# Side-chain requirements of a nanobody against a DUF1905 domain

## The starting design

The starting design was a 126-residue nanobody set against a strand and a neighbouring helical region of a DUF1905 domain-containing protein from an Alphaproteobacteria bacterium. All structures and effects described here came from computation, not experiment.

Target sequence: MDTLEYKFEAKVQQSSGRKATYFFVLVPEGESNHITHFSSHLMRGFKSLKVDVAAKKAEGKAGEKAGEKAGKEATWRSSIFPSDGKYLLLLNKEARKTAALDTDDKVQITLTILDL

Starting nanobody: QVQLVESGGGLVQAGGSLRLSCAVSGRTSSTNYVGWFRQAPGKEREFVATISWNVSGSLYADSVKGRFTISRDTAKNMVFLQMNSLKIEDTALYYCAVFESANVRGLTRPEYYDYWGQGTQVTVSS

Predicted complex (target, then binder):
Amino acid sequence: MDTLEYKFEAKVQQSSGRKATYFFVLVPEGESNHITHFSSHLMRGFKSLKVDVAAKKAEGKAGEKAGEKAGKEATWRSSIFPSDGKYLLLLNKEARKTAALDTDDKVQITLTILDL
Amino acid sequence: QVQLVESGGGLVQAGGSLRLSCAVSGRTSSTNYVGWFRQAPGKEREFVATISWNVSGSLYADSVKGRFTISRDTAKNMVFLQMNSLKIEDTALYYCAVFESANVRGLTRPEYYDYWGQGTQVTVSS
């Protein structure tokens, strides 16, 4: 089975739900549209897709200071799902700790689509 | 007219690495993907990897996933194939090719690619 992979930079966002705060990134519009197009043509369905994720804090220009803790690459299995024209990826606590990610940090994401 | 020139092939021991380059000239707005295929003697041309020119999306054959990485430099009109953990079975003539169709069902099929380079030989020895 062929493997579909995306590499992009995204910003860590934080949202408050009714019961808990969660952290996420949005898959950029171009990549989200590409994923939707591929899923449609490969007859895999349109809803959530299983993924393997690798995330590493990007070298930032703004907001990054000398001596700031460098994160490691975090890897985990997850899902992405459509949200307002883009795909959304949740960042679990373990991944954020490993990669030293917090709100507004830039993160380099490698996303491997498993449900092709 | 689109033209493709591969380079970077050679002889390497199993477990070693090579980086192939593909210079793409004459690219148009219809140049949607640039991919790598390979052909071993007596075998048909086989899909290796392809990358979207417009977004970060890449597709890999299962046989190379985790060992090969396709990348591009759009400013320099270059596509690269980093090949790590090479196996004897990776020995082949490697071609880069341009895909101009909107129908991505053909992305792994060599007959659907519109322009081809001359190929660069990769030979993996034990």

Residues are numbered sequentially along each chain, without an antibody numbering scheme, and mutations always refer to the nanobody.

CDR2 and the adjoining framework ran alongside the target's N-terminal strand, with backbone hydrogen bonds from Ser58 to target Glu5 and from Tyr60 to target Thr3. Framework residues Asp62 and Lys65 met the start of the target chain. In the target's helical region, His34 formed a hydrogen bond with Tyr33 of CDR1, while His37, Phe38 and His41 faced CDR3. Each mutant was made from, and compared with, the best design so far, termed the baseline.

## S58G and L59R

Ser58 paired with the backbone of target Glu5, and Leu59 rested against target Asp2, Thr3 and Leu4. Put simply, S58G with L59R was predicted to make the nanobody hold the target far less tightly. No reliable placement emerged. Glycine may have loosened the paired backbone, or arginine may have suited the surface around Leu4 poorly.

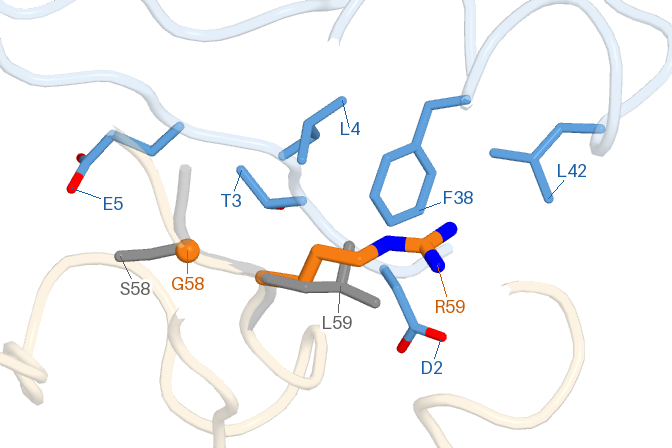
L59R and S58G overlaid on the baseline pose near target Asp2 to Glu5, with old side chains gray, new ones orange and target residues blue. In every panel, a dashed line is a polar contact in that particular model; the text goes by what most predictions agree on, which may be fewer bonds.

## S52R and L59Q

S52R lengthened a serine that only grazed target His34, while L59Q made the side chain beside target Leu4 polar. The predicted change in binding was a large decrease. The complex could not be modelled convincingly; lost hydrophobic contact and the cost of accommodating arginine were both plausible causes.

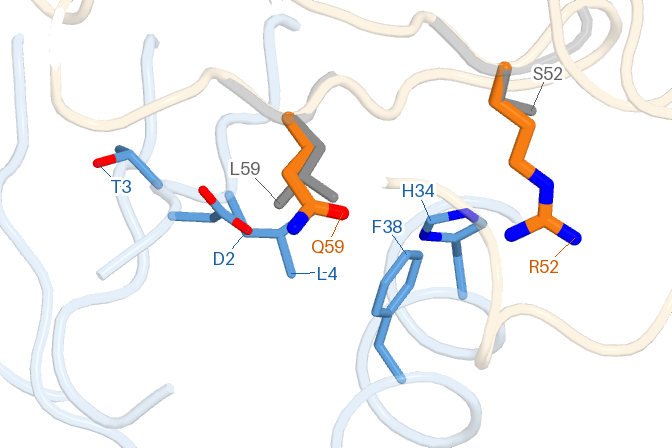
L59Q and S52R overlaid on the baseline pose, with target Leu4, His34 and Phe38.

## R105L

Arg105 of CDR3 lay against target His41 and hydrogen-bonded to its backbone. On balance, R105L left predicted binding about the same. Leucine kept the contact without the hydrogen bond, and new interactions appeared elsewhere, including one between the backbone of nanobody Ala102 and target His37. The arginine therefore seemed dispensable, although the baseline retained it.

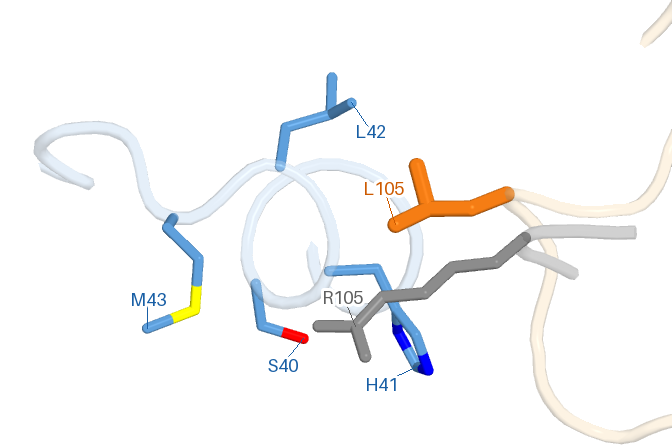
R105L beside target Ser40, His41, Leu42 and Met43.

## V55L

Val55 of CDR2 sat against target Gly30 and His34. Once V55L was introduced, the nanobody became a far weaker predicted binder. Its position on the target was uncertain. Because both residues are hydrophobic, shape was the likelier explanation: leucine reaches further and may not have fitted so close to the helix.

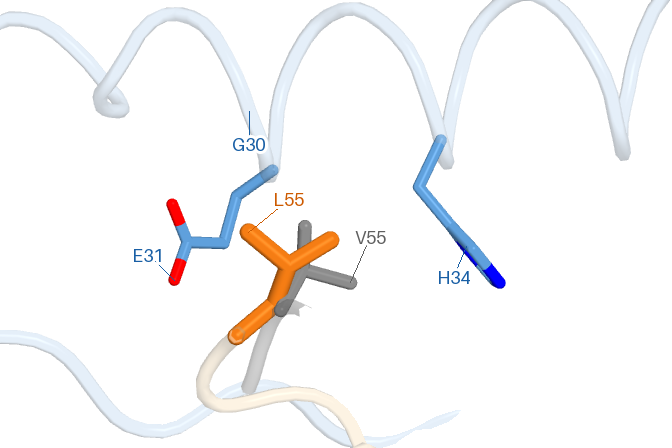
V55L beside target Gly30, Glu31 and His34.

## Y33F, S52Y and G57Y

Y33F removed the hydroxyl from the tyrosine bonded to target His34. S52Y and G57Y added rings where small residues had brushed target His34 and Glu5 to Tyr6, respectively. Together they were predicted to weaken the hold greatly. With no dependable pose, the lost hydrogen bond could not be distinguished from possible crowding.

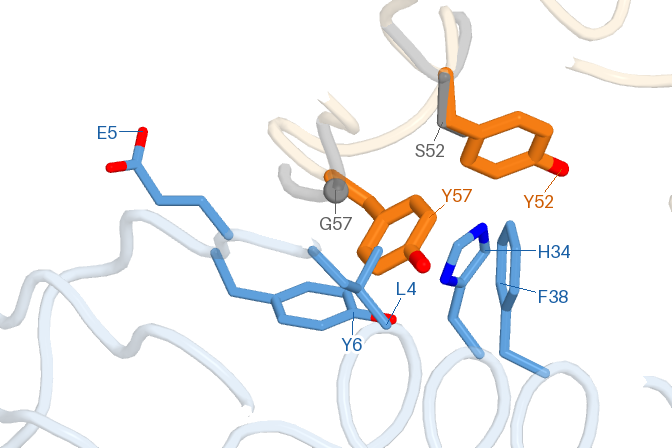
G57Y and S52Y overlaid on the baseline pose, with target Glu5, Tyr6 and His34.

## S56K

Ser56 bridged the target's strand and helix, hydrogen-bonding to the backbone of Lys7 and to Glu31. For S56K, the computed effect was a steep fall in binding. No settled arrangement was found. Lysine might have complemented Glu31, but it removed the short hydroxyl side chain and brought positive charge near Lys7, either of which could have outweighed that attraction.

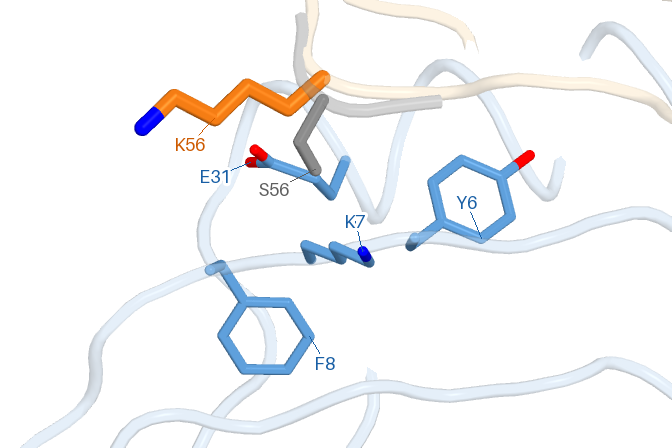
S56K among target Tyr6, Lys7, Phe8 and Glu31.

## Y33F, S52G and V104L

Y33F and S52G trimmed two residues facing target His34, while V104L enlarged the CDR3 valine that met target His37, Phe38 and His41. The overall prediction was poorer binding. The pose was again doubtful. Both mutants carrying Y33F had now lost ground, suggesting a role for the hydroxyl, although neither isolated it.

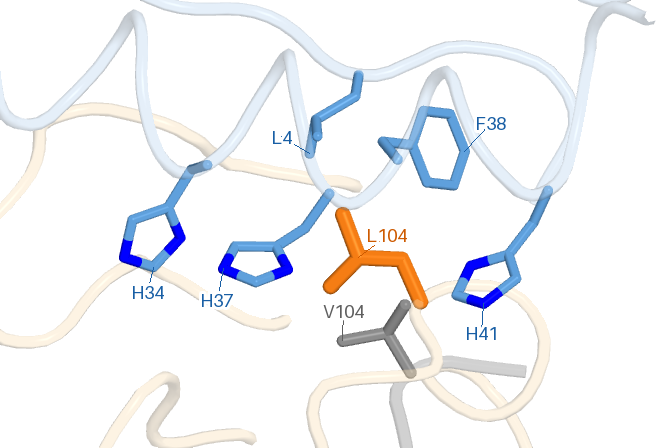
V104L among target Leu4, His34, His37, Phe38 and His41.

## L59R and V104E

These mutations placed charges at Leu59, beside the target's strand, and Val104, against target His37, Phe38 and His41. With both in place, the nanobody was expected to bind far more weakly. It lacked a credible pose. Burying charges is costly without well-placed partners, which could have applied at either site.

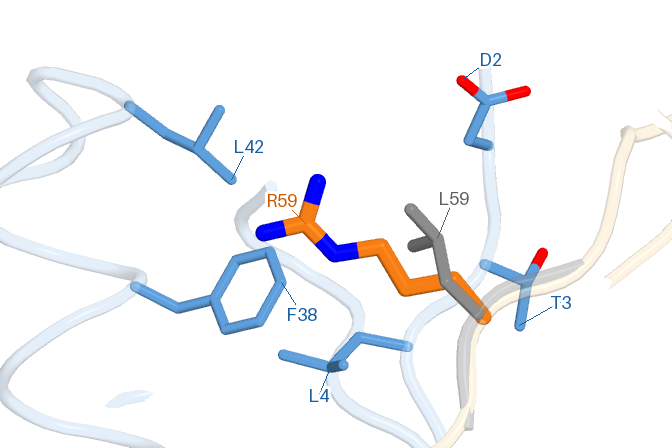
L59R overlaid on the baseline pose, with target Asp2, Thr3, Leu4 and Phe38.

## S52Y

Here Ser52, at the fringe of target His34, was changed alone. In short, S52Y was predicted to tighten binding, and it became the baseline. The tyrosine lay against His34, probably filling space that serine had left open. Target Glu31 gained contact with nanobody Val55 and lost some with Ser56, while nanobody Val104 lost target His37. The earlier triple mutant's decline thus probably involved Y33F or G57Y.

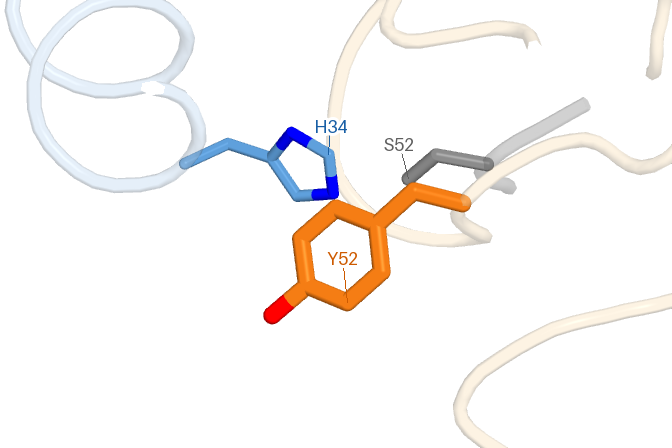
S52Y beside target His34.

## Y52F and N103R

Y52F removed the hydroxyl from the ring against target His34, and N103R replaced a CDR3 asparagine that skimmed target His41. The predicted change was an increase in binding, and both mutations were carried forward.

Phe52 reached target Leu4 and Tyr6 as well as His34, whereas Arg103 made no lasting contact. Nanobody Ser56 gained backbone pairing with target Lys7 but lost a hydrogen bond to Glu31, and nanobody Leu59 withdrew from target Asp2 and Thr3. A nonpolar ring plausibly suited the space between strand and helix, although a contribution from Arg103 could not be excluded.

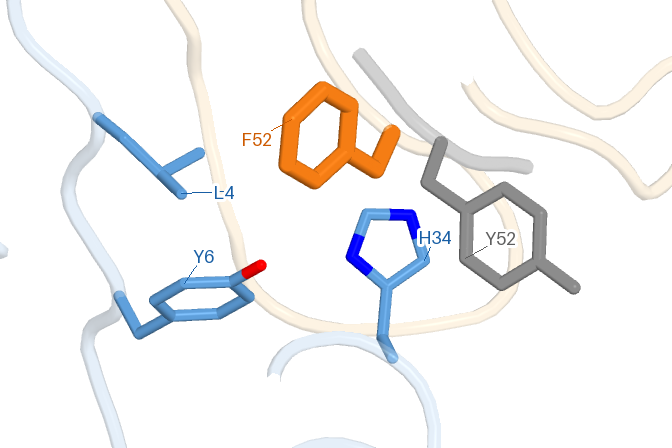
Y52F with target Leu4, Tyr6 and His34.

## Y33D, S56Q and G57H

This mutant altered Tyr33, bonded to target His34; Ser56, bonded to target Lys7 and Glu31; and Gly57, lightly touching target Glu5 and Tyr6. The net result was much poorer predicted binding. No trustworthy complex was obtained. Aspartate may have been too short to replace tyrosine, and histidine too bulky beside the strand.

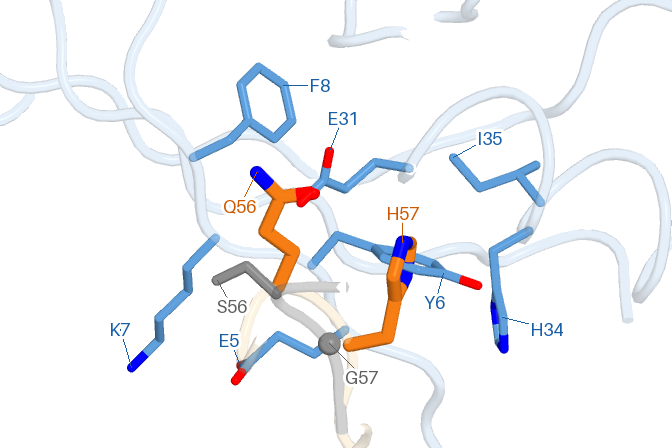
S56Q and G57H overlaid on the baseline pose, with target Tyr6, Lys7, Glu31 and His34.

## T31I, F52S and G57A

Thr31 of CDR1 had no persistent target contact, Phe52 met target Leu4, Tyr6 and His34, and Gly57 lay near the strand. After T31I, F52S and G57A, the modelled nanobody was a far weaker binder.

Ile31 remained uninvolved and Ala57 reached target Tyr6, but Ser52 scarcely met His34. Nanobody Ser56 also lost hydrogen bonds to target Lys7 and Glu31, and Leu59 lost target Leu4. Removal of the ring was a plausible cause, since its neighbours seemed to loosen with it.

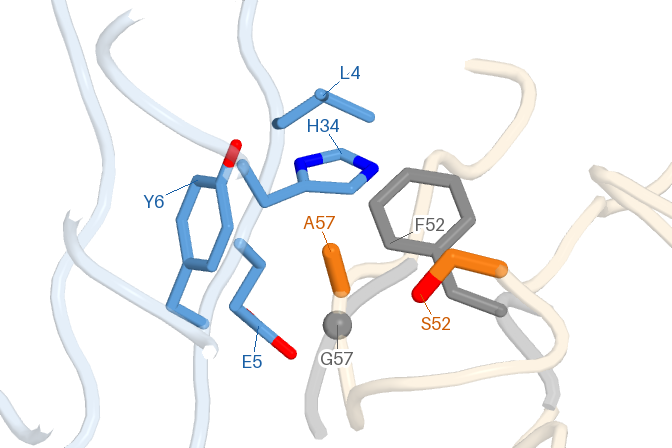
F52S and G57A with target Leu4, Glu5, Tyr6 and His34.

## F52R and R105I

F52R exchanged the ring between the target's strand and helix for a charged chain, while R105I replaced an arginine by now only marginally touching target His41. The pair was predicted to loosen binding greatly. No clear pose resulted. Since position 105 had tolerated leucine, Arg52 was the stronger suspect, though isoleucine was never tested alone.

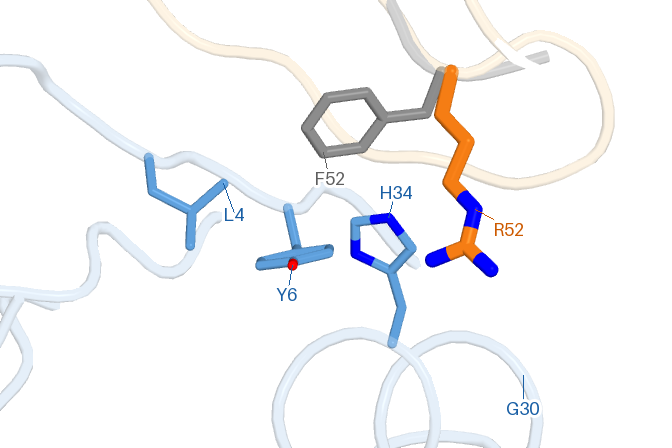
F52R overlaid on the baseline pose, with target Leu4, Tyr6, Gly30 and His34.

## S56E, G57A and S58M

These consecutive CDR2 residues followed the target strand, with Ser56 bonded to Lys7 and Glu31, Gly57 grazing Glu5 and Tyr6, and Ser58 paired with Glu5. Computed binding increased, and the triple mutant became the baseline.

Glu56 and Met58 preserved the backbone pairing, although position 56 lost its other hydrogen bonds. Glu56 lay against target Lys7, Ala57 against Tyr6 and His34, and Met58 across Glu5, Tyr6 and Lys7. Nanobody Phe52 retained only target His34, Val55 lost that contact, and the Ala102 backbone bonded to target His37.

Broader coverage of the strand probably helped, perhaps with attraction between Glu56 and target Lys7, but no single mutation could be credited. Ala57 was evidently acceptable in this setting.

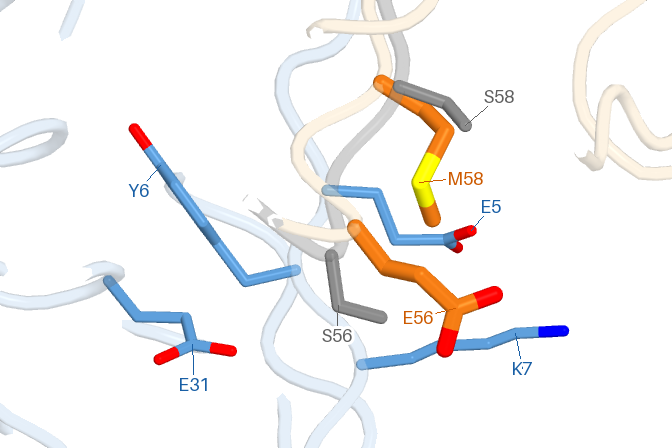
S56E and S58M with target Glu5, Tyr6, Lys7 and Glu31.

## F52S

F52S alone restored the original serine where the ring touched target His34. The outcome was poorer predicted binding. Serine made only glancing contact, and the return of nanobody Val55 to His34 apparently did not compensate. This mirrored S52Y and supported a direct contribution from the ring.

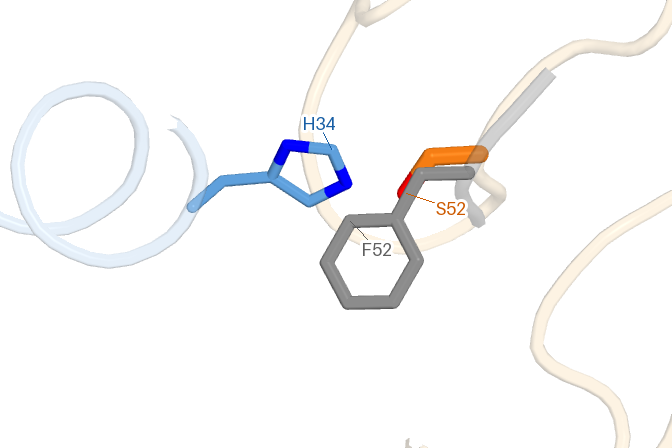
F52S beside target His34.

## F52L and M58Y

F52L put an aliphatic side chain against target His34, and M58Y put a ring where methionine covered target Glu5 to Lys7. With these mutations, the nanobody became a much weaker predicted binder.

Leu52 still met His34, and Tyr58 added a hydrogen bond to Glu5 but lost Tyr6 and Lys7. The pose shifted: target Leu4 met nanobody Val104 and Leu107 instead of Leu59, and Tyr60 lost its backbone pairing with target Thr3. The new hydrogen bond seemingly could not offset the disturbed strand, whichever mutation was responsible.

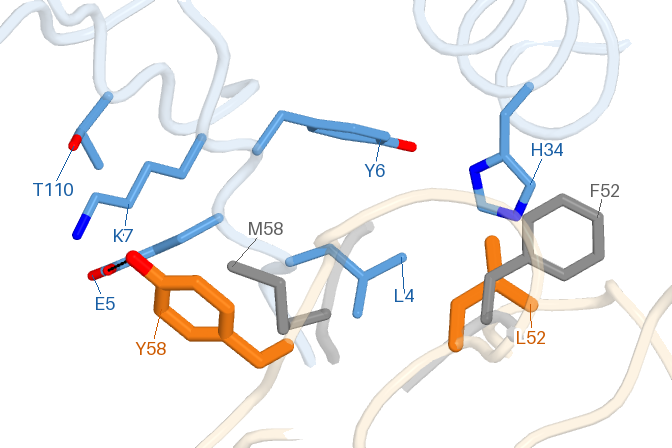
M58Y and F52L with target Leu4 to Lys7 and His34.

## L59E

Leu59 contacted target Asp2 and Leu4 in this baseline. Put simply, L59E was predicted to make the nanobody hold far less tightly. No reliable binding mode remained. Glutamate may have been repelled by Asp2, but mutants carrying arginine or glutamine here had also fared badly, so lost hydrophobic contact was the more general explanation.

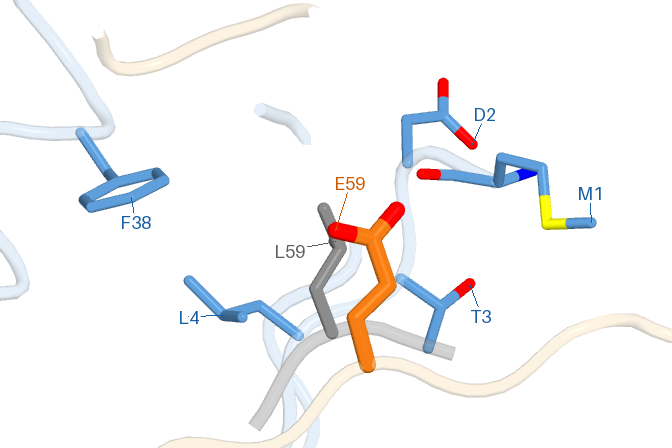
L59E with target Met1 to Leu4 and Phe38.

## F52W, A57I and M58A

F52W enlarged the ring against target His34, A57I added bulk against target Tyr6 and His34, and M58A shortened the side chain covering the strand. The predicted effect was a large decrease in binding. The placement was too uncertain to interpret, leaving both crowding and lost strand coverage as possibilities.

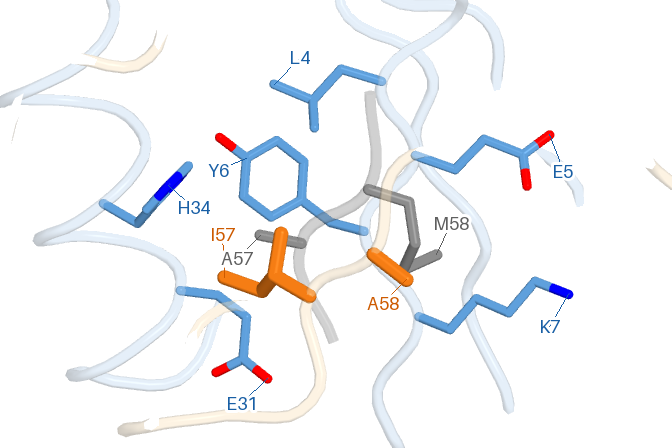
A57I and M58A with target Glu5, Tyr6, Lys7 and His34.

## What the predictions favored

The best design combined S52F, S56E, G57A, S58M and N103R. Its predicted binding was far better than that of the starting design, with moderate confidence in the modelled interface.

Final nanobody: QVQLVESGGGLVQAGGSLRLSCAVSGRTSSTNYVGWFRQAPGKEREFVATIFWNVEAMLYADSVKGRFTISRDTAKNMVFLQMNSLKIEDTALYYCAVFESARVRGLTRPEYYDYWGQGTQVTVSS

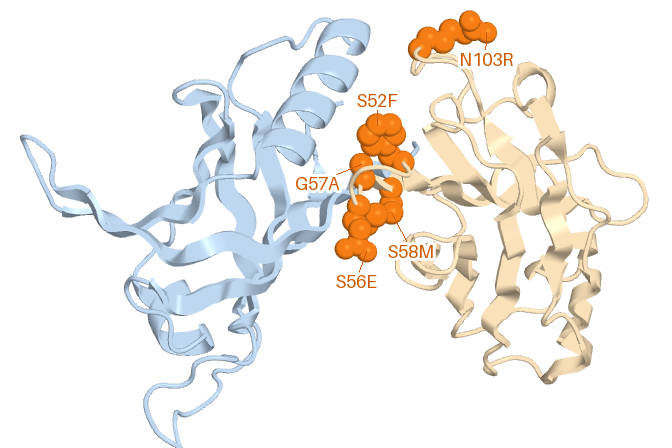
The final complex, with the target pale blue, the nanobody pale orange and side chains differing from the start as orange spheres.

The predictions favored backbone pairing of nanobody positions 56, 58 and 60 with target Lys7, Glu5 and Thr3. Along this strand, Glu56, a small Ala57 and a flexible Met58 were favored as a group, together with hydrophobic Leu59 against target Leu4. On the helical side, they favored phenylalanine or tyrosine at position 52 against target His34 and a compact Val55 beside target Gly30. The best design also kept the Tyr33 hydrogen bond to target His34 and Val104 against target Phe38 and His41, although neither was tested alone. Position 105 tolerated leucine, and Arg103 had no clear role.

The changes to avoid, on these predictions, were glutamate at 59, lysine at 56, leucine at 55 and serine at 52. Combined mutants also argued, less directly, against other polar residues at 59, arginine at 52, bulky side chains at 57 and replacement of Tyr33.